A phenylalanine sat on a loop just past the end of a helix, right after an arginine and a glutamate. This oily ring among charged neighbors marked the site, on a bacterial PqqD family protein, that an antibody Fv was designed to recognize. Every effect described here came from a computer model's rating of the interface, so structures and outcomes alike were predicted, not measured.

The target sequence: MVEATDPEKVQLCSRLRHRTVGDEGVLVHLQNGRVLVVNEVANYCVQALDRQPMTVAELADLVAREFAVEAAQARVDVTAFLEQMRAEQAIESVADANDVRS

The starting antibody: VH: EVQLVESGGGLVQPGGSLRLSCAASGFYIDLGPMHWVRQAPGKGLEWVAYINTNEGSTSYADSVKGRFTISADTSKNTAYLQMNSLRAEDTAVYYCARPLRIIDSGSRYTKFYWGQGTLVTVSS VL: DIQMTQSPSSLSASVGDRVTITCRASQSIYNNLAWYQQKPGKAPKLLIYSASTLQSGVPSRFSGSRSGTDFTLTISSLQPEDFATYYCQQSYNYRSLTFGQGTKVEIK

The predicted pose of the binder on its target:
Amino acid sequence: MVEATDPEKVQLCSRLRHRTVGDEGVLVHLQNGRVLVVNEVANYCVQALDRQPMTVAELADLVAREFAVEAAQARVDVTAFLEQMRAEQAIESVADANDVRS
Amino acid sequence: EVQLVESGGGLVQPGGSLRLSCAASGFYIDLGPMHWVRQAPGKGLEWVAYINTNEGSTSYADSVKGRFTISADTSKNTAYLQMNSLRAEDTAVYYCARPLRIIDSGSRYTKFYWGQGTLVTVSS
Amino acid sequence: DIQMTQSPSSLSASVGDRVTITCRASQSIYNNLAWYQQKPGKAPKLLIYSASTLQSGVPSRFSGSRSGTDFTLTISSLQPEDFATYYCQQSYNYRSLTFGQGTKVEIK
């Protein structure tokens, strides 16, 4: 049985720039000019995605291992973070990125 | 889930060298700090070295400065402790350790994962 | 460096006794203190982090407290499996950890 979160990997959009400031992250989307300030957990997720594409489950597992939080709460927080990032056009699925590269 | 596995320990003569490895799984070694801690037979715990690849920073205990070098290989998700000019007092079980971040607390790094340790014996 | 002065160095107690171990930091470390239990031949096991937060799976007879720079580990009713050496550890300076000297708890 295929779960909604497992097979799809997401990655940062190629036009997104990011910097860590203190414990937080500052994201700049070069294409739409928006600037986002994200908290420590969200910034960690951005750093992880900068390394490689990940599924929701993989990212949630990393958060739970790096931060002293319950696994179920990490899944909720990461899901909400990814929904926000997708709404801001800051992440994309790997399939969408392949379309751009072709 | 999270696993830290030390290796590379063994018997070495004074003045010799060894490289210890700490293979990590379940997290990315370069997204947070790593430590080495040692314990001589019948003695207490002694911190040895710190690395944070993300910040580009390292620190060493005075007892090992100039002789030991901590490093990390992101592609192998492994931290290393290069030990040179070894002395009898370096004989110990060496552990690697990884702190977790604690959200919304004045106590950010008080919880650690530990490996099982690797024994280094420096004996003439 | 932040020095951690742990006392006593050893103690003997009977099953059921209340046991108290203390650590004093040489400067303010706020709640950046952990307590470990170590049995012979084993890696240290985390008991308490952030001075007073009990690690998951650790029996509730263990507790930690802080008063200024003085930290206390309490075992409310000592059990046979609590024979071990206990260490405190500061992480306020996370680039240079320090440990107390250890307290060996022996069961009479």
């Amino acid at each position: 049985m295929v779960e909604a979160t497992d097979p799809e990997k997401v990655q940062l959009c190629s036009r997104l720039r990011h910097r860590t400031v203190g414990d937080e992250g500052v994201l700049v989307h070069l294409q739409n000019g928006r600037v986002l300030v994200v908290n420590e957990v969200a910034n960690y997720c951005v750093q992880a995605l900068d390394r490689q594409p990940m599924t929701v489950a993989e990212l949630a597992d990393l958060v739970a291992r790096e931060f002293a939080v319950e696994a179920a709460q990490a899944r909720v927080d990461v899901t909400a973070f990814l929904e926000q990032m997708r709404a801001e056009q800051a992440i994309e699925s790997v399939a969408d990125a392949n379309d751009v590269r072709s | 889930e999270v696993q830290l596995v030390e290796s590379g320990g063994g018997l070495v003569q004074p003045g010799g060298s060894l490289r210890l490895s700490c293979a990590a799984s379940g997290f990315y070694i370069d997204l947070g700090p790593m430590h080495w801690v040692r314990q001589a037979p019948g003695k207490g715990l002694e911190w040895v070295a710190y690395i944070n690849t993300n910040e580009g920073s390292t620190s060493y205990a005075d007892s090992v400065k100039g002789r030991f070098t901590i490093s990390a290989d992101t592609s192998k998700n492994t931290a290393y402790l290069q030990m040179n000019s070894l002395r009898a007092e370096d004989t110990a079980v060496y552990y690697c350790a990884r702190p977790l971040r604690i959200i919304d607390s004045g106590s950010r790094y008080t919880k650690f994962y530990w490996g099982q340790g690797t024994l280094v014996t420096v004996s003439s | 460096d932040i020095q951690m002065t742990q006392s006593p160095s050893s103690l003997s107690a009977s099953v059921g006794d209340r046991v108290t171990i203390t650590c004093r930091a040489s400067q303010s470390i706020y709640n950046n203190l952990a307590w470990y239990q170590q049995k012979p031949g084993k890696a240290p096991k985390l008991l308490i982090y952030s001075a007073s937060t009990l690690q998951s799976g650790v029996p509730s007879r263990f507790s930690g407290s802080r008063s200024g720079t003085d930290f206390t580990l309490t075992i409310s009713s000592l059990q046979p499996e609590d024979f071990a050496t206990y260490y405190c550890q500061q992480s306020y300076n996370y680039r240079s950890l320090t440990f107390g000297q250890g307290t060996k708890v022996e069961i009479k």

Residues are numbered sequentially along each chain. In the starting model, the heavy chain made the contacts. Its first loop, CDR-H1, lay against the target around Ala48, Arg51 and Leu62, while its third, CDR-H3, reached Glu40, Glu66 and that phenylalanine, Phe67. Each step made one or more swaps in the incumbent, the best design so far.

The first step put phenylalanine in place of heavy-chain Arg101 and isoleucine in place of heavy-chain Tyr113. For this pair, predicted binding was far lower. Arg101 had formed salt bridges with target Glu40 and Glu66 and backbone hydrogen bonds with Glu66 and Ala68, while Tyr113 had hydrogen-bonded to the backbone of target Arg65. The variant could not be placed reliably. Losing a charge and a hydroxyl plausibly hurt, though their shares could not be separated.

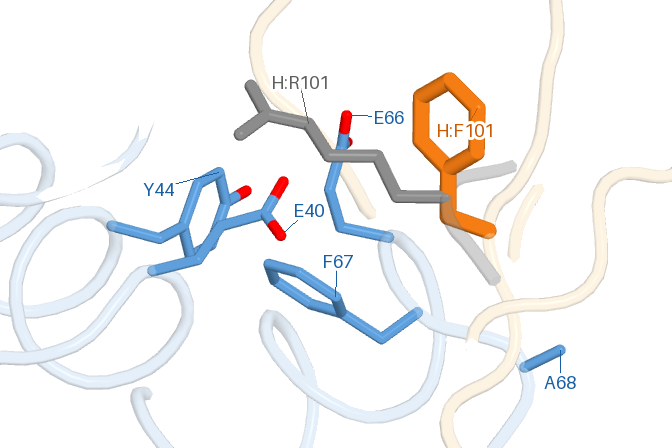
Phenylalanine (orange) in place of heavy-chain Arg101 (gray), overlaid on the earlier pose, with target residues including Glu40, Glu66 and Phe67 in blue. Dashes in these pictures mark polar contacts in a single prediction; the description keeps to bonds found in a majority of the models.

Next came methionine in place of heavy-chain Phe27 and glutamate in place of heavy-chain Tyr28. Versus the incumbent, this design was predicted to bind far worse. Phe27 had only grazed target Leu62, but Tyr28 had rested against Arg51, Met54 and Leu62 and hydrogen-bonded to Gln52. No trustworthy pose emerged, perhaps because a carboxylate suited that largely greasy patch poorly.

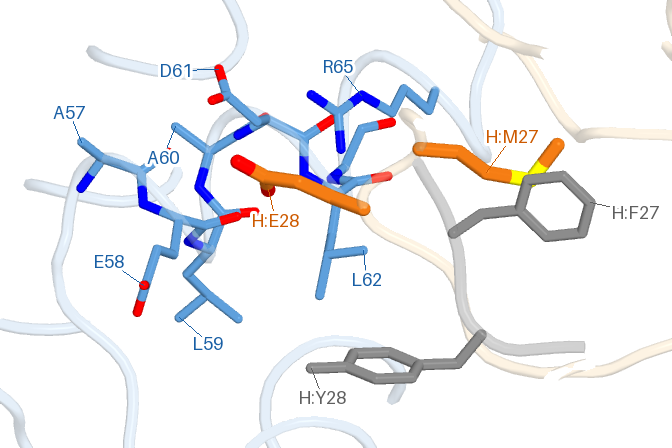
Methionine and glutamate in place of heavy-chain Phe27 and Tyr28, overlaid on the earlier pose near target Asp61, Leu62 and Arg65.

Serine in place of heavy-chain Thr110, together with aspartate in place of light-chain Tyr30, was expected to raise affinity. Neither position touched the target consistently before or after, although heavy-chain Arg108 now leaned against target Asp23. The contacts offered little explanation, and neither swap could claim the gain alone. Both were carried forward.

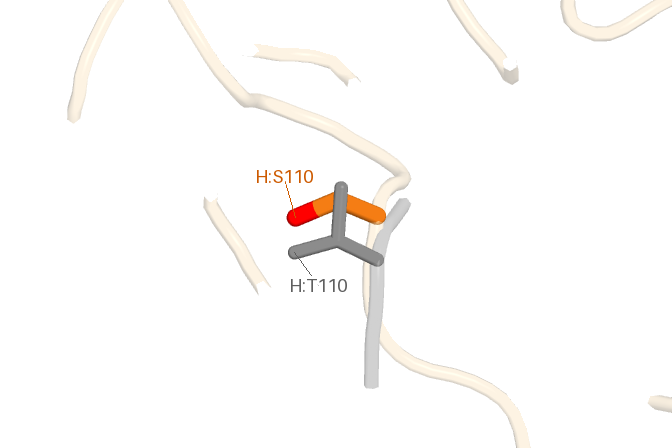
Serine in place of heavy-chain Thr110, with no target residue near enough to draw.

In terms of predicted binding, leucine in place of heavy-chain Ile29 left the antibody about on par with the incumbent. Neither isomer held a lasting contact with the target. Elsewhere, heavy-chain Arg101 gained a salt bridge to target Glu66, while some packing against target Asp23, Glu40 and Ala48 slipped away. Those shifts may have roughly canceled, and isoleucine stayed.

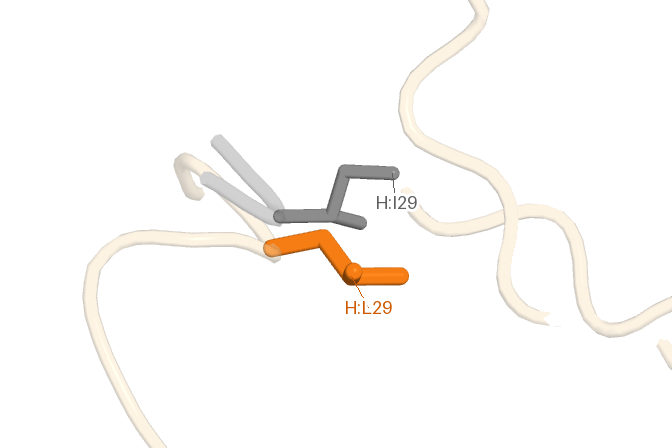
Leucine in place of heavy-chain Ile29, with no target residue within drawing range.

With lysine in place of heavy-chain Tyr28, modelled binding was far weaker. The tyrosine ring had covered target Arg51, Met54 and Leu62, whereas the lysine variant found no convincing position. A flexible chain probably could not replace that broad surface, and its positive charge may have been repelled by Arg51.

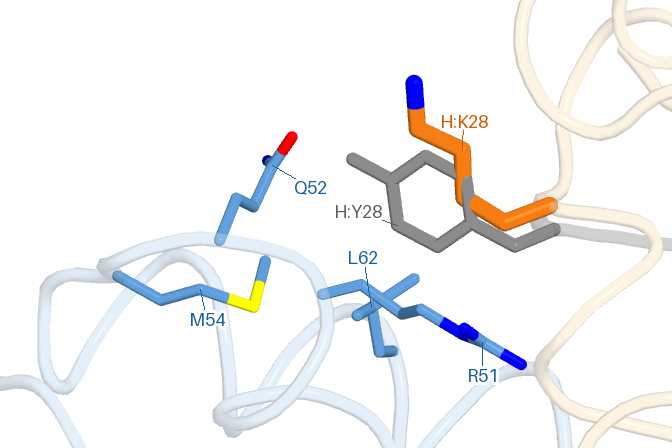
Lysine in place of heavy-chain Tyr28, beside target Arg51, Gln52, Met54 and Leu62.

Proline in place of heavy-chain Asp30, compared with the incumbent, was predicted to reduce affinity sharply. The aspartate had formed a salt bridge with target Arg51, and the new complex was too uncertain to read. Proline has no charge to offer an arginine, and its ring may also have constrained the loop's backbone.

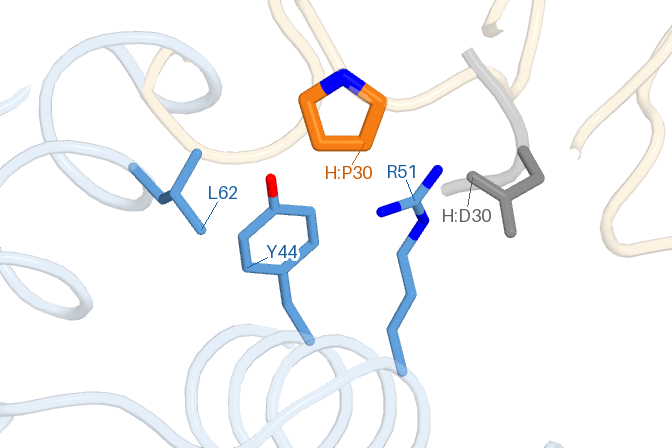
Proline in place of heavy-chain Asp30, overlaid on the earlier pose with target Tyr44, Arg51 and Leu62.

For tryptophan in place of heavy-chain Asp30, computed binding was much lower, again without a dependable pose. An indole ring can stack on an arginine, but there was no sign that this made up for the salt bridge to target Arg51. With such different replacements faring alike, the missing negative charge was the simplest explanation.

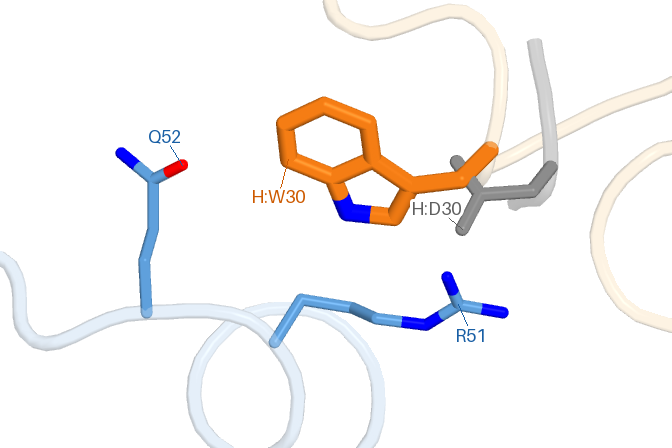
Tryptophan in place of heavy-chain Asp30, near target Arg51 and Gln52.

The next step put glutamine in place of heavy-chain Gly26 and tyrosine in place of heavy-chain Leu31. Versus the incumbent, the pair bound far worse in the model. Glutamine kept the backbone hydrogen bond to target Arg65 and added side-chain contact with it. Tyrosine kept leucine's packing against target Tyr44, Gln47 and Ala48 and added a hydrogen bond to the Gln47 backbone. Meanwhile, heavy-chain Tyr28 lost touch with target Met54, and heavy-chain Arg101 shifted its packing from target Glu40 to Glu66, gaining a salt bridge there. The extra bulk may have disturbed the fit, but the contacts did not explain so large a drop.

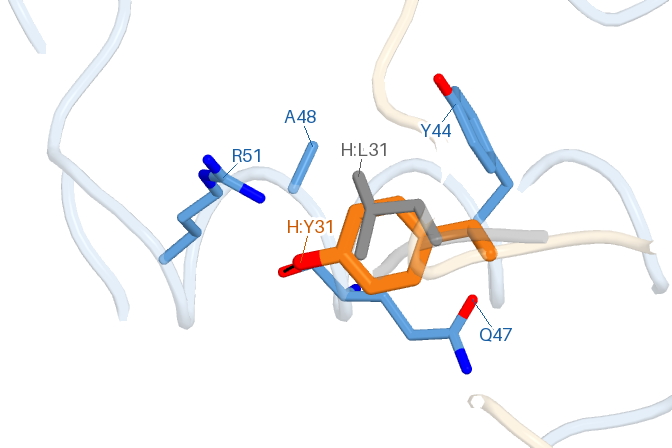
Tyrosine in place of heavy-chain Leu31, with target Tyr44, Gln47, Ala48 and Arg51.

Tyrosine in place of heavy-chain Arg101, with glutamine in place of heavy-chain Tyr113, was expected to lower affinity greatly. In the incumbent, Arg101 had paired with target Glu40 and lain against Phe67, and Tyr113 had held the backbone of target Arg65. The variant's placement was unresolved. As in the first step, an aromatic ring had replaced a cation beside acidic residues, a likely cost, though position 113 had again changed too.

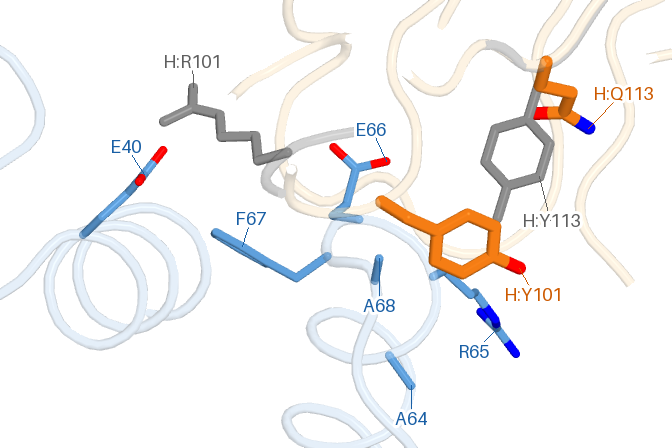
Tyrosine and glutamine in place of heavy-chain Arg101 and Tyr113, overlaid on the earlier pose near target Glu40, Arg65, Glu66 and Phe67.

Then came tyrosine in place of both heavy-chain Arg98 and Leu100. In terms of predicted binding, these swaps made the antibody far inferior to the incumbent. Both original residues had met target Glu66, the arginine through a salt bridge and the leucine through packing. The model settled on no credible arrangement, and either lost charge or crowding by the rings could have been responsible.

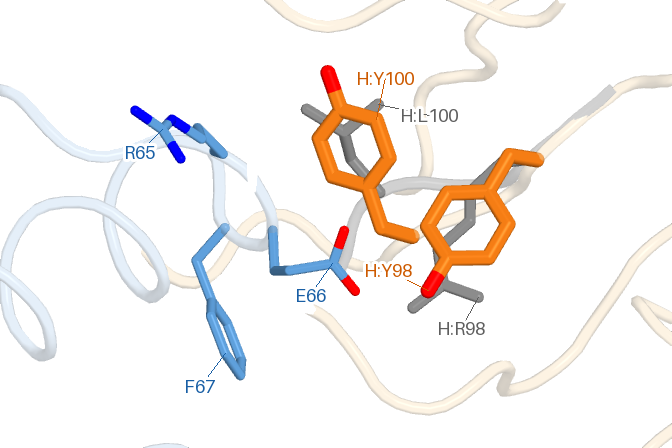
Tyrosines in place of heavy-chain Arg98 and Leu100, overlaid on the earlier pose with target Arg65, Glu66 and Phe67.

With phenylalanine in place of heavy-chain Tyr28, predicted binding was stronger. Removing the hydroxyl gave up the hydrogen bond to target Gln52, but the ring kept Arg51, Met54 and Leu62 and now nestled against Ala48 and Gln52 as well. A hydroxyl must shed water to enter an interface, and here the plain ring apparently made the better fit. This design became the incumbent.

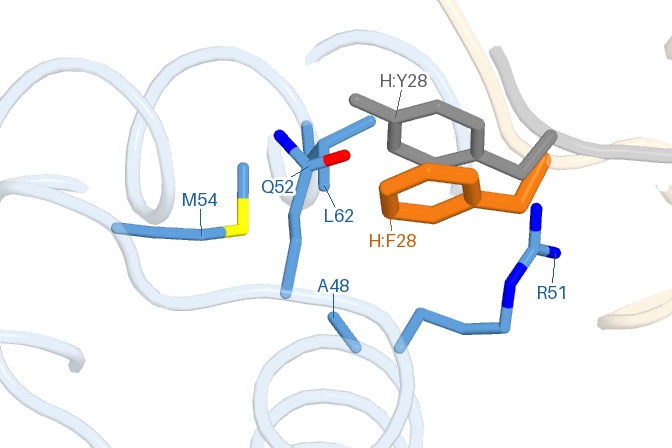
Phenylalanine in place of heavy-chain Tyr28, among target Ala48, Arg51, Gln52, Met54 and Leu62.

Aspartate in place of heavy-chain Ser107, compared with the incumbent, was predicted to enhance affinity. Neither residue kept up any contact with the target, and neighboring heavy-chain Arg108 lost a salt bridge to target Glu40. The contacts left the gain unexplained, although an indirect effect on the shape of CDR-H3 was possible. The swap was kept.

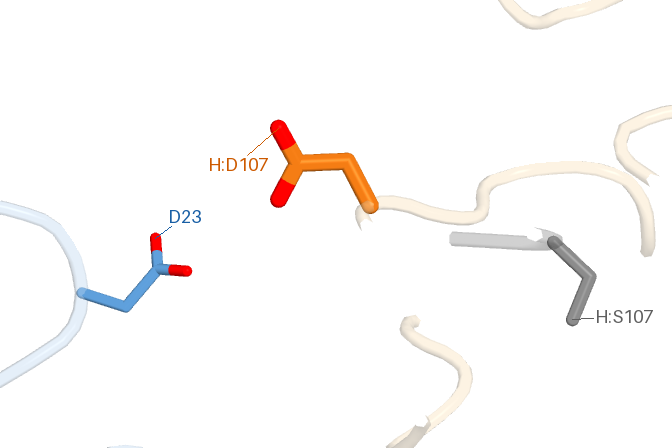
Aspartate in place of heavy-chain Ser107, with the old binder overlaid on the new pose near target Asp23.

For glutamate in place of heavy-chain Gly26, modelled binding was lower. Glutamate retained the backbone hydrogen bond to target Arg65 and added packing and a salt bridge there, while heavy-chain Arg108 regained its bridge to target Glu40. However, heavy-chain Arg101 lost a salt bridge to target Asp23, and heavy-chain Ile103 came away from target Val41. The local gain may have cost CDR-H3 some of its fit, and glycine stayed.

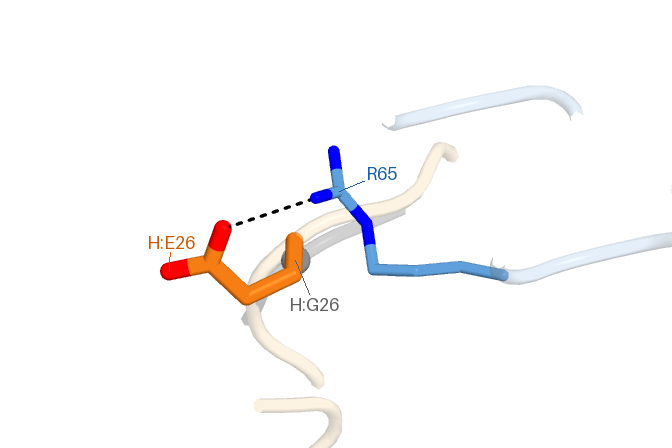
Glutamate in place of heavy-chain Gly26, beside target Arg65.

Another step put leucine in place of both heavy-chain Phe28 and Ile102. Versus the incumbent, it was predicted to bind far worse. Leu28 still reached target Ala48, Arg51 and Leu62 but missed Gln52, and position 102 only brushed target Ala68 either way. Elsewhere, the heavy chain gained contacts with target Arg51 and Ala68 but lost packing against Glu66 and the salt bridge to Asp23. The missing ring was the likelier cause, though it was not tested alone.

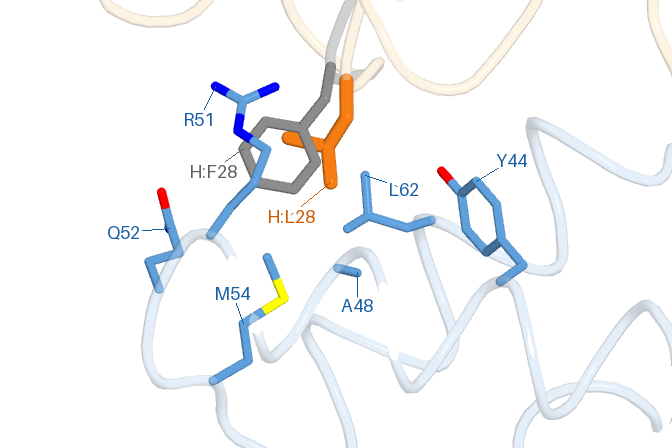
Leucine in place of heavy-chain Phe28, with target residues including Ala48, Arg51, Gln52 and Leu62.

Histidine in place of heavy-chain Phe27, with methionine in place of heavy-chain Phe28, was expected to lower affinity steeply. Phe27 had by now been resting against target Glu66, and Phe28 against Ala48, Arg51, Gln52 and Leu62. The variant gave no reliable pose. The result fitted a preference for a ring at position 28, but the more polar histidine could also have contributed.

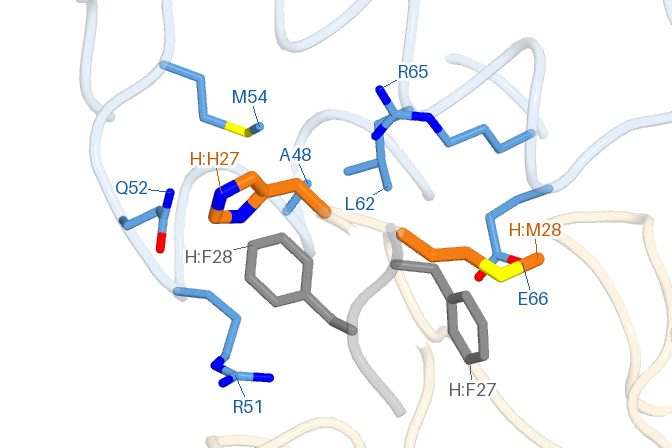
Histidine and methionine in place of heavy-chain Phe27 and Phe28, overlaid on the earlier pose near target Arg51, Leu62 and Glu66.

The best design overall carried heavy-chain Phe28, Asp107 and Ser110, plus light-chain Asp30. It was predicted to bind far better than the starting antibody, with moderate confidence in the modelled interface.

Its sequence: VH: EVQLVESGGGLVQPGGSLRLSCAASGFFIDLGPMHWVRQAPGKGLEWVAYINTNEGSTSYADSVKGRFTISADTSKNTAYLQMNSLRAEDTAVYYCARPLRIIDSGDRYSKFYWGQGTLVTVSS VL: DIQMTQSPSSLSASVGDRVTITCRASQSIDNNLAWYQQKPGKAPKLLIYSASTLQSGVPSRFSGSRSGTDFTLTISSLQPEDFATYYCQQSYNYRSLTFGQGTKVEIK

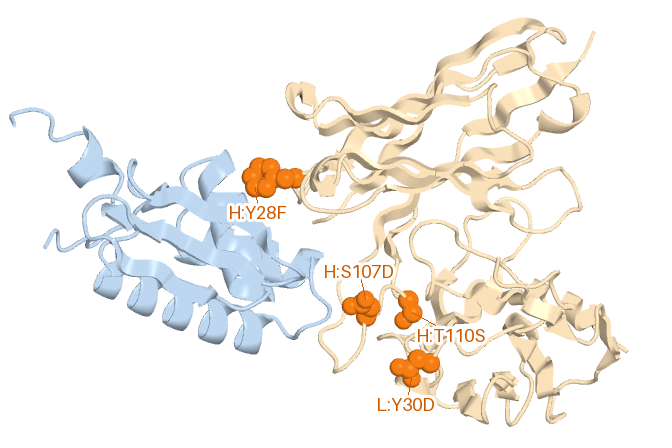
The whole final complex, with the target in pale blue, the antibody in pale orange and the side chains that differ from the start as orange spheres.

Against this target, the predictions favored a nonpolar aromatic ring at heavy-chain position 28, lying among target Ala48, Arg51, Gln52 and Leu62, with an aspartate at heavy-chain position 30 to pair with Arg51. They also appeared to favor heavy-chain arginines at 98 and 101, facing target Glu66, Glu40 and Asp23, though that evidence came from paired swaps. In the best model, heavy-chain Leu31, Leu100 and Ile103 supplied aliphatic packing around target Tyr44, Phe67 and Val41, while heavy-chain Gly26 and Tyr113 hydrogen-bonded to target Arg65. Small polar or acidic residues outside the contact surface were favored too, for unclear reasons. The predictions went against designs that put a charged or flexible chain at heavy-chain position 28, removed the charge at 30, 98 or 101, or enlarged Gly26, even when the larger side chain made attractive new contacts.